# Reading a binder interface on RayT, one change at a time

The target is the REP element-mobilizing transposase RayT from Tenacibaculum.

Target sequence: MNETKLVKKSKSVYHFVLVTKSWGNQIPLNWQHIIIAEALNYCVVKEGLIIKGYWLKEKRLYLIIESIPSKLNYVLNVFAKQILKEIHEYNKLNNEFLASDMNSIIFNELFYKFPLYNQYIIKLITGKKVMFPYYNPHLVRLKDEINNYNYCSAIDYSGAIGPVIVQTN

Starting binder sequence: VSKEKLSKILQQLKDQAKEKMPEEDFAEIEEMMQMPYSILDAADDEDDDDDVDDDDYEQLLELAAEDIDEIEEEIGEQLGKYQ

Modelled complex:
Amino acid sequence: MNETKLVKKSKSVYHFVLVTKSWGNQIPLNWQHIIIAEALNYCVVKEGLIIKGYWLKEKRLYLIIESIPSKLNYVLNVFAKQILKEIHEYNKLNNEFLASDMNSIIFNELFYKFPLYNQYIIKLITGKKVMFPYYNPHLVRLKDEINNYNYCSAIDYSGAIGPVIVQTN
Amino acid sequence: VSKEKLSKILQQLKDQAKEKMPEEDFAEIEEMMQMPYSILDAADDEDDDDDVDDDDYEQLLELAAEDIDEIEEEIGEQLGKYQ
Repeated sequence: MNETKLVKKSKSVYHFVLVTKSWGNQIPLNWQHIIIAEALNYCVVKEGLIIKGYWLKEKRLYLIIESIPSKLNYVLNVFAKQILKEIHEYNKLNNEFLASDMNSIIFNELFYKFPLYNQYIIKLITGKKVMFPYYNPHLVRLKDEINNYNYCSAIDYSGAIGPVIVQTN
Repeated sequence: VSKEKLSKILQQLKDQAKEKMPEEDFAEIEEMMQMPYSILDAADDEDDDDDVDDDDYEQLLELAAEDIDEIEEEIGEQLGKYQ
């Protein structure tokens, strides 16, 4: 009897906070947002990345994605390579950054990666209601900030179209 | 601001919250503390190599300080519930 099984690859959901390294200091914030959003969309379109939620702030990108575990690092490196390409096009006079290669971890040259544990942020950027039995000023401020941000998946969960392709279901 | 100072403040806030709050409220505070702890750990790793960019180190400390300030504010608001 053949013991070979079909192995179903299951997707996992990852909750990250990506913190931009000093490369961001050289680029105006509005261009950083465009570059990052376009790189995310490149990964969605070309690599099938599923984005469940995001919130792109000044130095932090809150990111909730689905990926097969064995493909996660590859997709993150594609994301980083696309950012580097667009930085190069932005600053073509002085971009010596790239040259090389590549064997190793391009993503870690652009970002620190931390787990996102904050359940209020997770819920708010994935369209879930956050309810307290009492008034919480911190939560009210967080909701207001998220709901007024241009680069946040809360836009997509409210039924509008944001700048990044999000899978709301 | 230094990493050692921020770590000390964070530990003091943790001890204060643990002593004065019910477990469910403290669990929320402890969840918020995970991010600044992780940032400070990353700052330590960057200090092991002279190739580490000083701007990155300062940015990490500034981010941790922002998170610690938010935690301190939340602790004060939650402790106000028990007066």

The structures here are computed, and so is each effect, which comes from comparing a prediction model's scores for the interface; nothing is measured.

## The connecting loop and the two helices beside it

Problem: V52 sits in the binder's loop between helices 2 and 3. How does V52I alter the way the binder recognises the target?

Solution: Recognition is predicted to improve, so I52 joins the reference. Neither V52 nor I52 holds a steady contact with the target, so the local contacts don't explain the gain. Elsewhere, binder D25 and E28 pick up hydrogen bonds to target Y134 and N136, and M32 now packs against H138. In exchange, E66 loses its salt bridge with target R60 and K81 its packing on Y134.

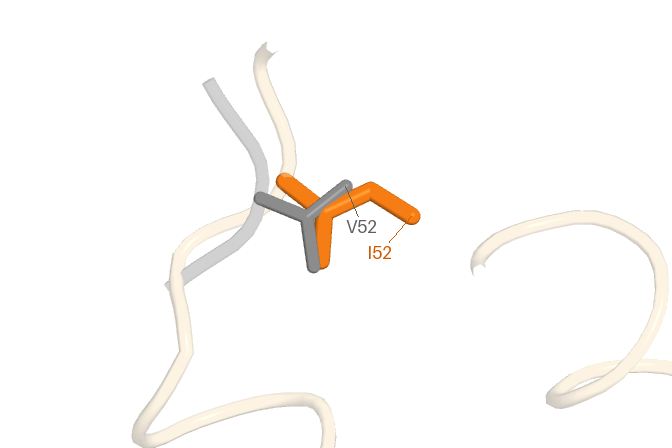
Close-up of V52I, old side chain gray and new one orange; target residues would be blue, but none is close enough to be drawn. In every panel, a dashed line is a polar contact in that particular model; a bond that most other predictions lack is treated as absent in the text.

Problem: Q34 lies on helix 2 of the binder. In short, for a report: what is the expected effect of Q34N on binding?

Solution: It is expected to diminish binding, and the reference keeps Q34. Both side chains pack on target Y117, but asparagine is shorter, so it may fill the space less well. The model also drops the D25 and E28 hydrogen bonds and the M32 packing on H138, while E66 regains its salt bridge with R60.

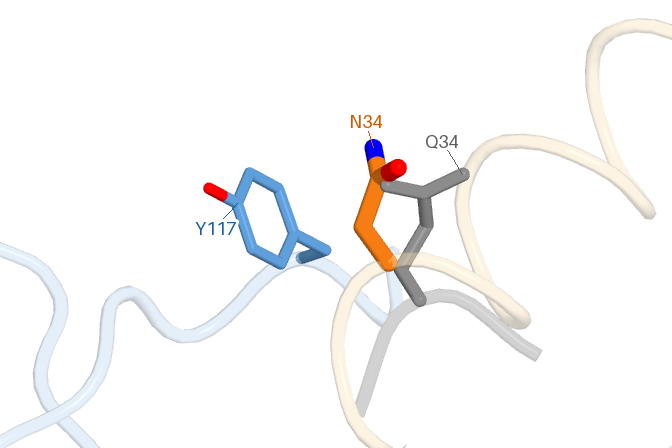
Close-up of Q34N beside target Y117.

Problem: L63 is on helix 3. Explain what L63M does to the binding of the binder.

Solution: It is predicted to impair binding severely, and L63 stays. Leucine packs on target V19, K59 and R60, and its backbone hydrogen-bonds to R60. Methionine keeps that backbone bond and the packing on V19 and R60, but loses K59, and the whole pose shifts. A likely reason is shape: methionine is longer and more flexible than the compact leucine.

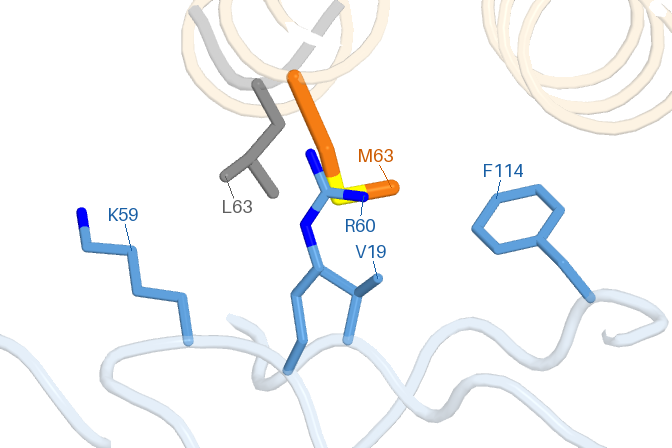
Close-up of L63M, with target V19, K59, R60 and F114.

Problem: E46 is on helix 2, and Y57 and L60 are on helix 3. Is E46A + Y57R + L60I likely to be harmful to binding?

Solution: Yes, the prediction is strongly harmful, and none of the three is kept. In the reference, E46 and L60 pack on target Y112, L60 also reaches F114, and Y57 makes only a marginal contact with Y112. With the changes, the model no longer places the binder reliably, so there are no new contacts to interpret. The round can't say which change does the damage.

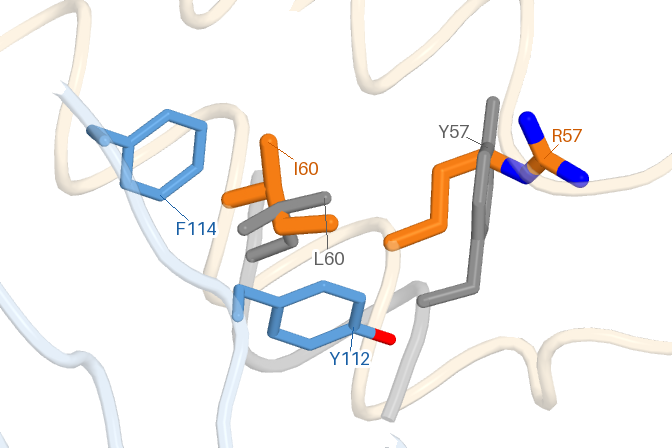
Close-up of L60I and Y57R, with target Y112 and F114.

## The middle of helix 2 and its partner on helix 3

Problem: E31 is on helix 2. How does E31S alter the way the binder recognises the target?

Solution: Recognition is predicted to worsen, and E31 stays in the reference. Glutamate packs on target Y117 and Q119; serine only grazes them, along with N118. Serine is smaller and uncharged, so it probably offers less to this polar patch. New hydrogen bonds from E74 to N136 and from Q78 to Y134 don't make up the difference.

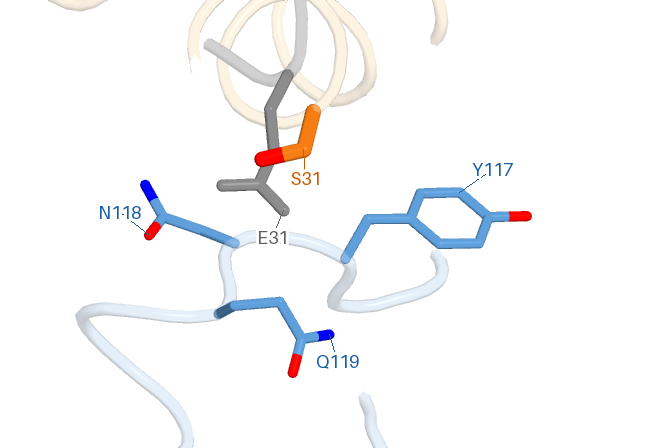
Close-up of E31S, with target Y117, N118 and Q119.

Problem: S38 is two turns further along helix 2. A short answer, please: what is the expected effect of S38V on binding?

Solution: It is expected to diminish binding greatly, so S38 remains. Serine packs on target F114, an aromatic residue that might seem to welcome a nonpolar partner. Yet with valine the model finds no dependable placement for the binder, and the contacts can't explain why.

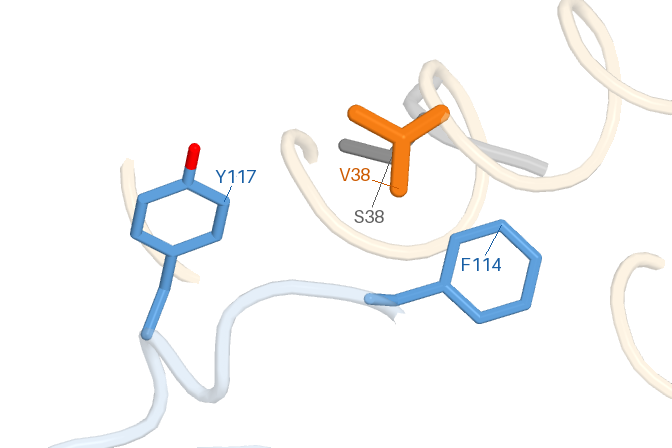
Close-up of S38V, with target F114 and Y117.

Problem: L60 faces the target from helix 3. Explain what L60Y, made alone, does to the binding of the binder.

Solution: It is predicted to impair binding severely, and L60 is retained. Tyrosine still packs on target Y112 and F114, just as leucine does, so the loss isn't one of direct contact. Around it, though, E46 comes off Y112, and D56 loses its packing on K21 and its hydrogen bond to the backbone of S22. Tyrosine's bulk may be pushing these neighbours out of place.

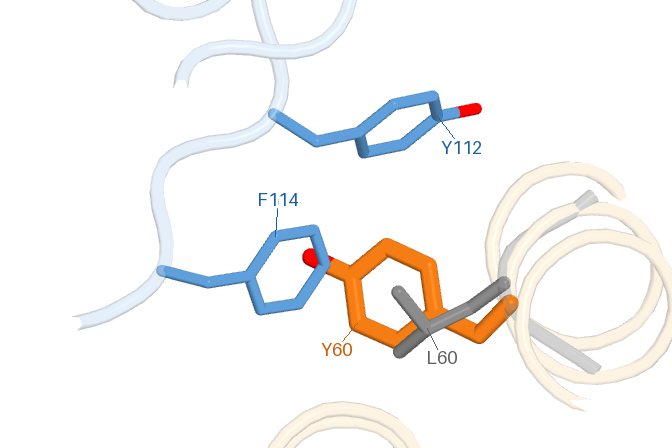
L60Y, with the old binder laid onto the new pose, beside target Y112 and F114.

## Helix 2 together with the far end of helix 3

Problem: E31 and A42 are on helix 2, and E77 is near the end of helix 3. Is E31D + A42V + E77F likely to be harmful to binding?

Solution: No, the set is likely neutral, and the reference is unchanged. D31 has a weaker hold on target Y117 and Q119 than glutamate. V42 keeps the packing on F114 and adds Y112. F77 gives up a salt bridge with R141 but spreads over Y134, Y135, N136 and P137, where an aromatic ring has broad surface to offer. Gains and losses may cancel, though the round can't separate them.

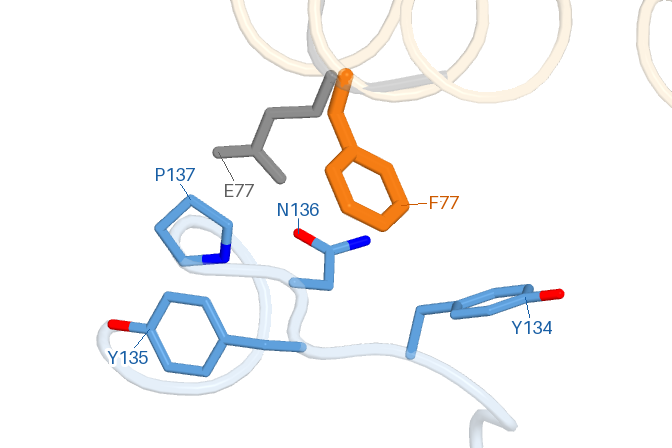
E77F, with the old binder laid onto the new pose, beside target Y134, Y135, N136 and P137.

Problem: L60, E74 and E77 all lie on helix 3. How does L60I + E74H + E77L alter the way the binder recognises the target?

Solution: Recognition is predicted to worsen sharply, and all three originals stay. I60 keeps target Y112 but loses F114. E74 had packed on H138, hydrogen-bonded to its backbone and paired with R141; H74 only brushes N136 and H138. L77 still packs on P137 but can't form the salt bridge with R141. Losing two acids near a basic residue probably matters, but the pose also shifts and the blame can't be divided.

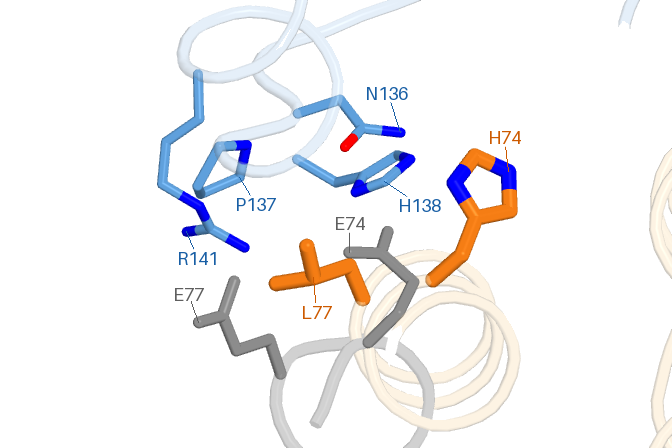
Close-up of E74H and E77L, with target N136, P137, H138 and R141.

Problem: Helix 2's E31 comes up again, now on its own. For a brief report, what is the expected effect of E31L on binding?

Solution: It is expected to diminish binding, and E31 stays. Leucine is a fair match for glutamate in size, yet it barely meets target Y117 and loses Q119. The likely reason is polarity: a greasy side chain gives up the charge that glutamate brings to this patch.

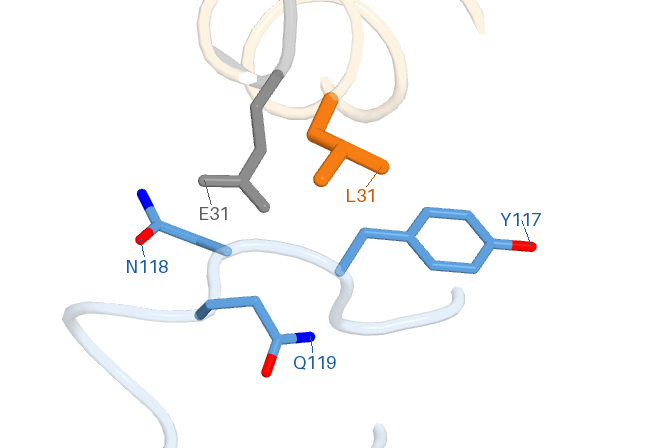
Close-up of E31L, with target Y117, N118 and Q119.

Problem: Q34 and A42 are on helix 2, and D67 is on helix 3. Explain what Q34K + A42I + D67E does to the binding of the binder.

Solution: It is predicted to impair binding, and the reference holds. Strikingly, each new side chain keeps its predecessor's main contact: K34 with target Y117, I42 with F114, and E67 with R60 through a salt bridge. The pose shifts all the same, and the D25 and E28 hydrogen bonds disappear. Bulkier side chains may fit less easily here, but the contacts don't single out a culprit.

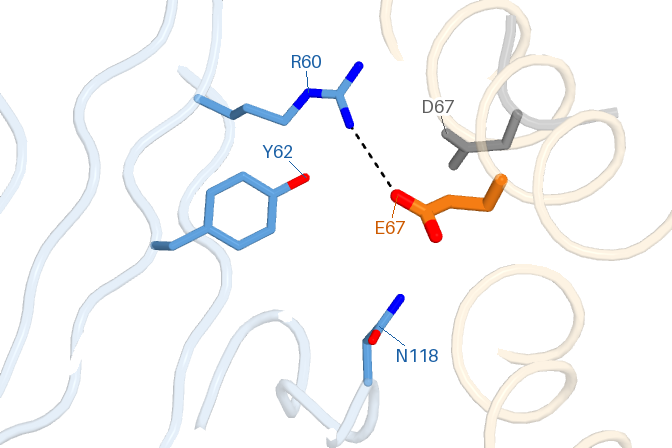
Close-up of D67E, with target R60, Y62 and N118.

## The start of helix 2 and the end of helix 3

Problem: D25 opens the helix 2 side of the interface, S38 is in that helix's middle, and E74 is on helix 3. Is D25Q + S38L + E74M likely to be harmful to binding?

Solution: No, the set is likely beneficial, and all three changes enter the reference. Q25 packs on target Y134, where D25 made a hydrogen bond. L38 covers F114, P115 and Y117, while S38 reached only F114. M74 gives up E74's salt bridge with R141 and its hydrogen bond to the H138 backbone, but still packs on H138. Added nonpolar contact is a plausible reason, though no single change can claim the gain.

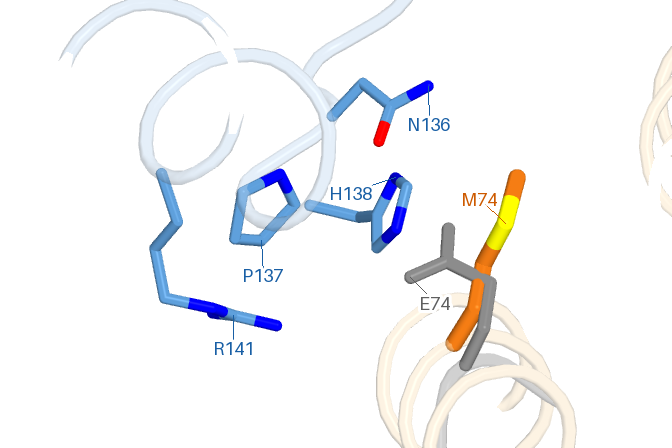
Close-up of E74M, with target N136, P137, H138 and R141.

Problem: D53 is in the loop, and E77 and Q78 are near the end of helix 3. How does D53S + E77D + Q78G alter the way the binder recognises the target?

Solution: Recognition is predicted to be about the same, and the reference stands. S53 loses D53's hydrogen bond to target S22. D77 keeps the packing on P137 and the salt bridge with R141, and adds contacts with H138, including a hydrogen bond to its backbone. G78 touches N136 as lightly as Q78 did. Keeping an acid at position 77 may help offset the loss in the loop.

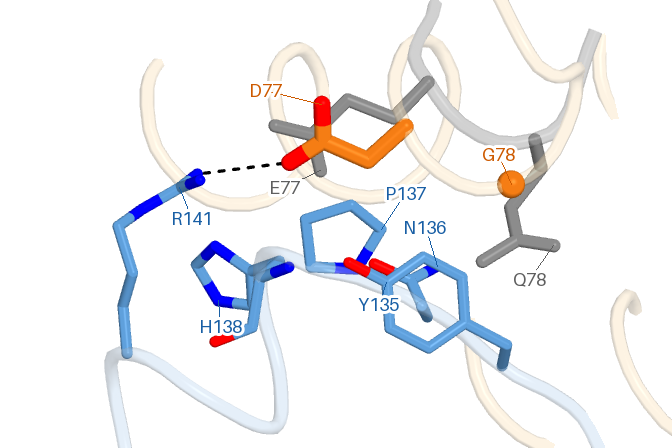
Close-up of E77D and Q78G, with target Y135, N136, P137, H138 and R141.

Problem: Q25 is now the reference residue near the start of helix 2. What, briefly, is the expected effect of Q25Y on binding?

Solution: It is expected to have almost no effect, so Q25 stays. Tyrosine does reach further: it packs on target F132 and Y134 and hydrogen-bonds to the backbone of Y135. Meanwhile E28 loses its hydrogen bond to Y120. The larger aromatic side chain may win contact locally only to lose it nearby.

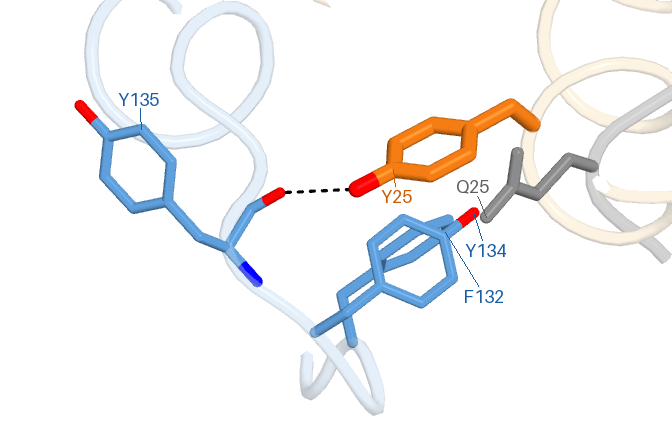
Close-up of Q25Y, with target F132, Y134 and Y135.

## The loop, the acidic face of helix 3 and the nonpolar face of helix 2

Problem: D53 is in the loop, and D56 and E73 are on helix 3. Explain what D53E + D56E + E73D does to the binding of the binder.

Solution: It is predicted to impair binding, and the originals stay. All three changes preserve charge and alter only length. E53 loses the hydrogen bond to target S22. E56 keeps its hydrogen bonds to S22 and gains one to Y112, but no longer packs on K21. D73 is shorter and barely meets R141, where E73 forms a salt bridge. Length seems to matter as well as charge, though the three effects are mixed.

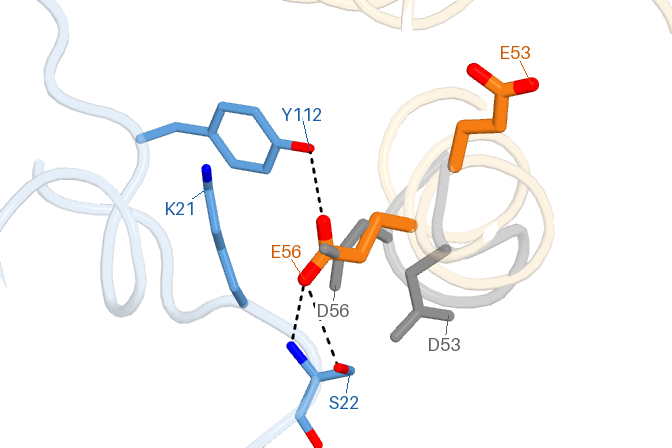
Close-up of D56E and D53E, with target K21, S22 and Y112.

Problem: M32 and M35 are on helix 2, and E73 is on helix 3. Is M32Y + M35T + E73Y likely to be harmful to binding?

Solution: Yes, it is likely very harmful, and none of it is kept. Y32 leaves target H138 for Y117. T35 swaps packing on V17 and F114 for a hydrogen bond to the backbone of P115. Y73 can't replace E73's salt bridge with R141. Trading a nonpolar side chain for a small polar one, and an acid for a neutral ring, plausibly contributes, but the pose shifts and the shares are unknown.

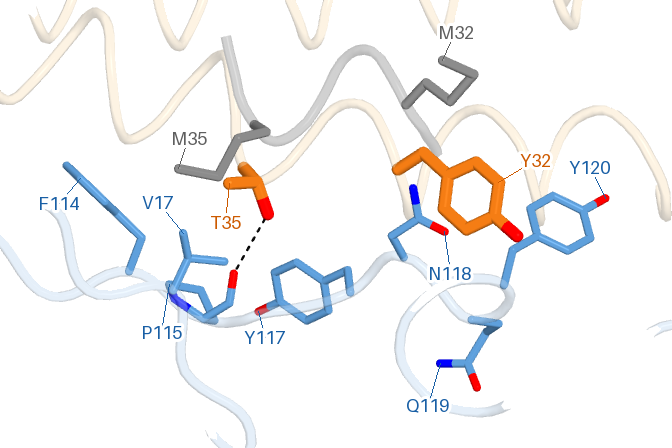
Close-up of M35T and M32Y, with target V17, F114, P115, Y117, N118, Q119 and Y120.

Problem: Q25 is on helix 2, and D56 and E77 are on helix 3. How does Q25M + D56M + E77L alter the way the binder recognises the target?

Solution: Recognition is predicted to worsen, and the reference is kept. M25 has only a faint contact with target Y134. M56 still packs on K21 and Y112 but loses both hydrogen bonds to S22, and L77 loses the salt bridge with R141. Replacing acids with nonpolar side chains probably costs polar pairing, though the round can't rank the changes.

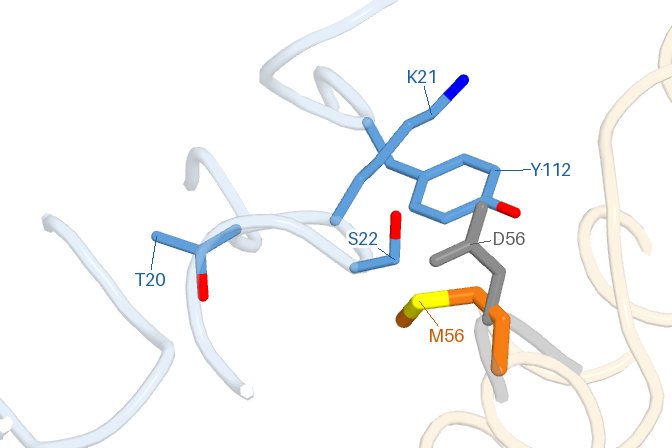
Close-up of D56M, with target T20, K21, S22 and Y112.

Problem: I39 is on helix 2, on the side facing the target. One last word for the report: what is the expected effect of I39G on binding?

Solution: It is expected to diminish binding greatly, and I39 stays. Isoleucine packs on target F114; glycine, with no side chain to offer, makes no steady contact, and the pose shifts. Glycine also tends to loosen helices, which may add to the loss.

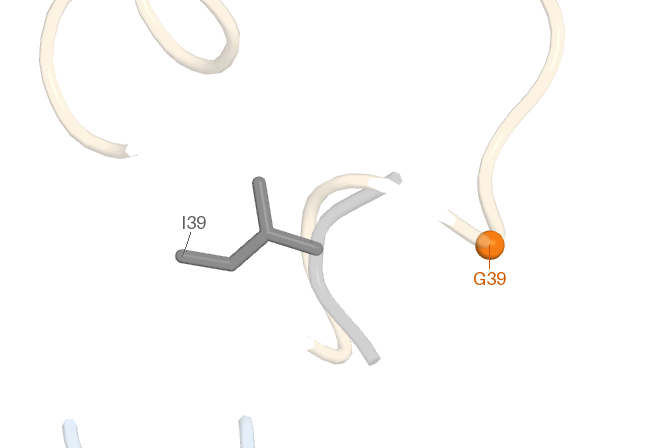
I39G, with the old binder laid onto the new pose; no target residue is close enough to be drawn.

## The design that results

The best design carries V52I, D25Q, S38L and E74M, and is predicted to bind far better than the start.

Final binder sequence: VSKEKLSKILQQLKDQAKEKMPEEQFAEIEEMMQMPYLILDAADDEDDDDDIDDDDYEQLLELAAEDIDEIEEMIGEQLGKYQ

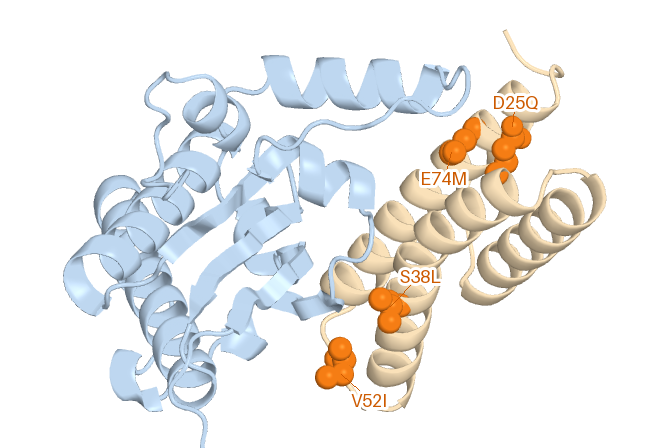
The whole final complex, target pale blue and binder pale orange, with the side chains that differ from the start as orange spheres.

## What this target wants from a binder

The predictions favor a nonpolar strip on helix 2 facing target V17, F114, P115 and Y117. M35, L38, I39 and A42 supply it. I39 has the clearest support, since glycine alone costs a great deal. Being nonpolar isn't enough, however: valine at 38 fails alone, while leucine appears in a winning set.

On helix 3, L60 meets target Y112, and L63 meets V19 and R60. Leucine is favored at both: tyrosine at 60 and methionine at 63 each do great harm alone, and isoleucine at 60 appears only in losing sets.

Acids suit the polar and basic spots. E31 serves Y117, N118 and Q119 better than serine or leucine does. D56 serves K21 and S22, D67 serves R60, and E73 and E77 serve R141, though the evidence at these four comes from combined changes. An acid isn't needed everywhere: M74 sits well against H138 in the winning set.

The predictions advise against shortening Q34, removing side chains that cover F114, or forcing bulk in at L60. Keeping a contact is no guarantee either, as several changes keep theirs and still lose.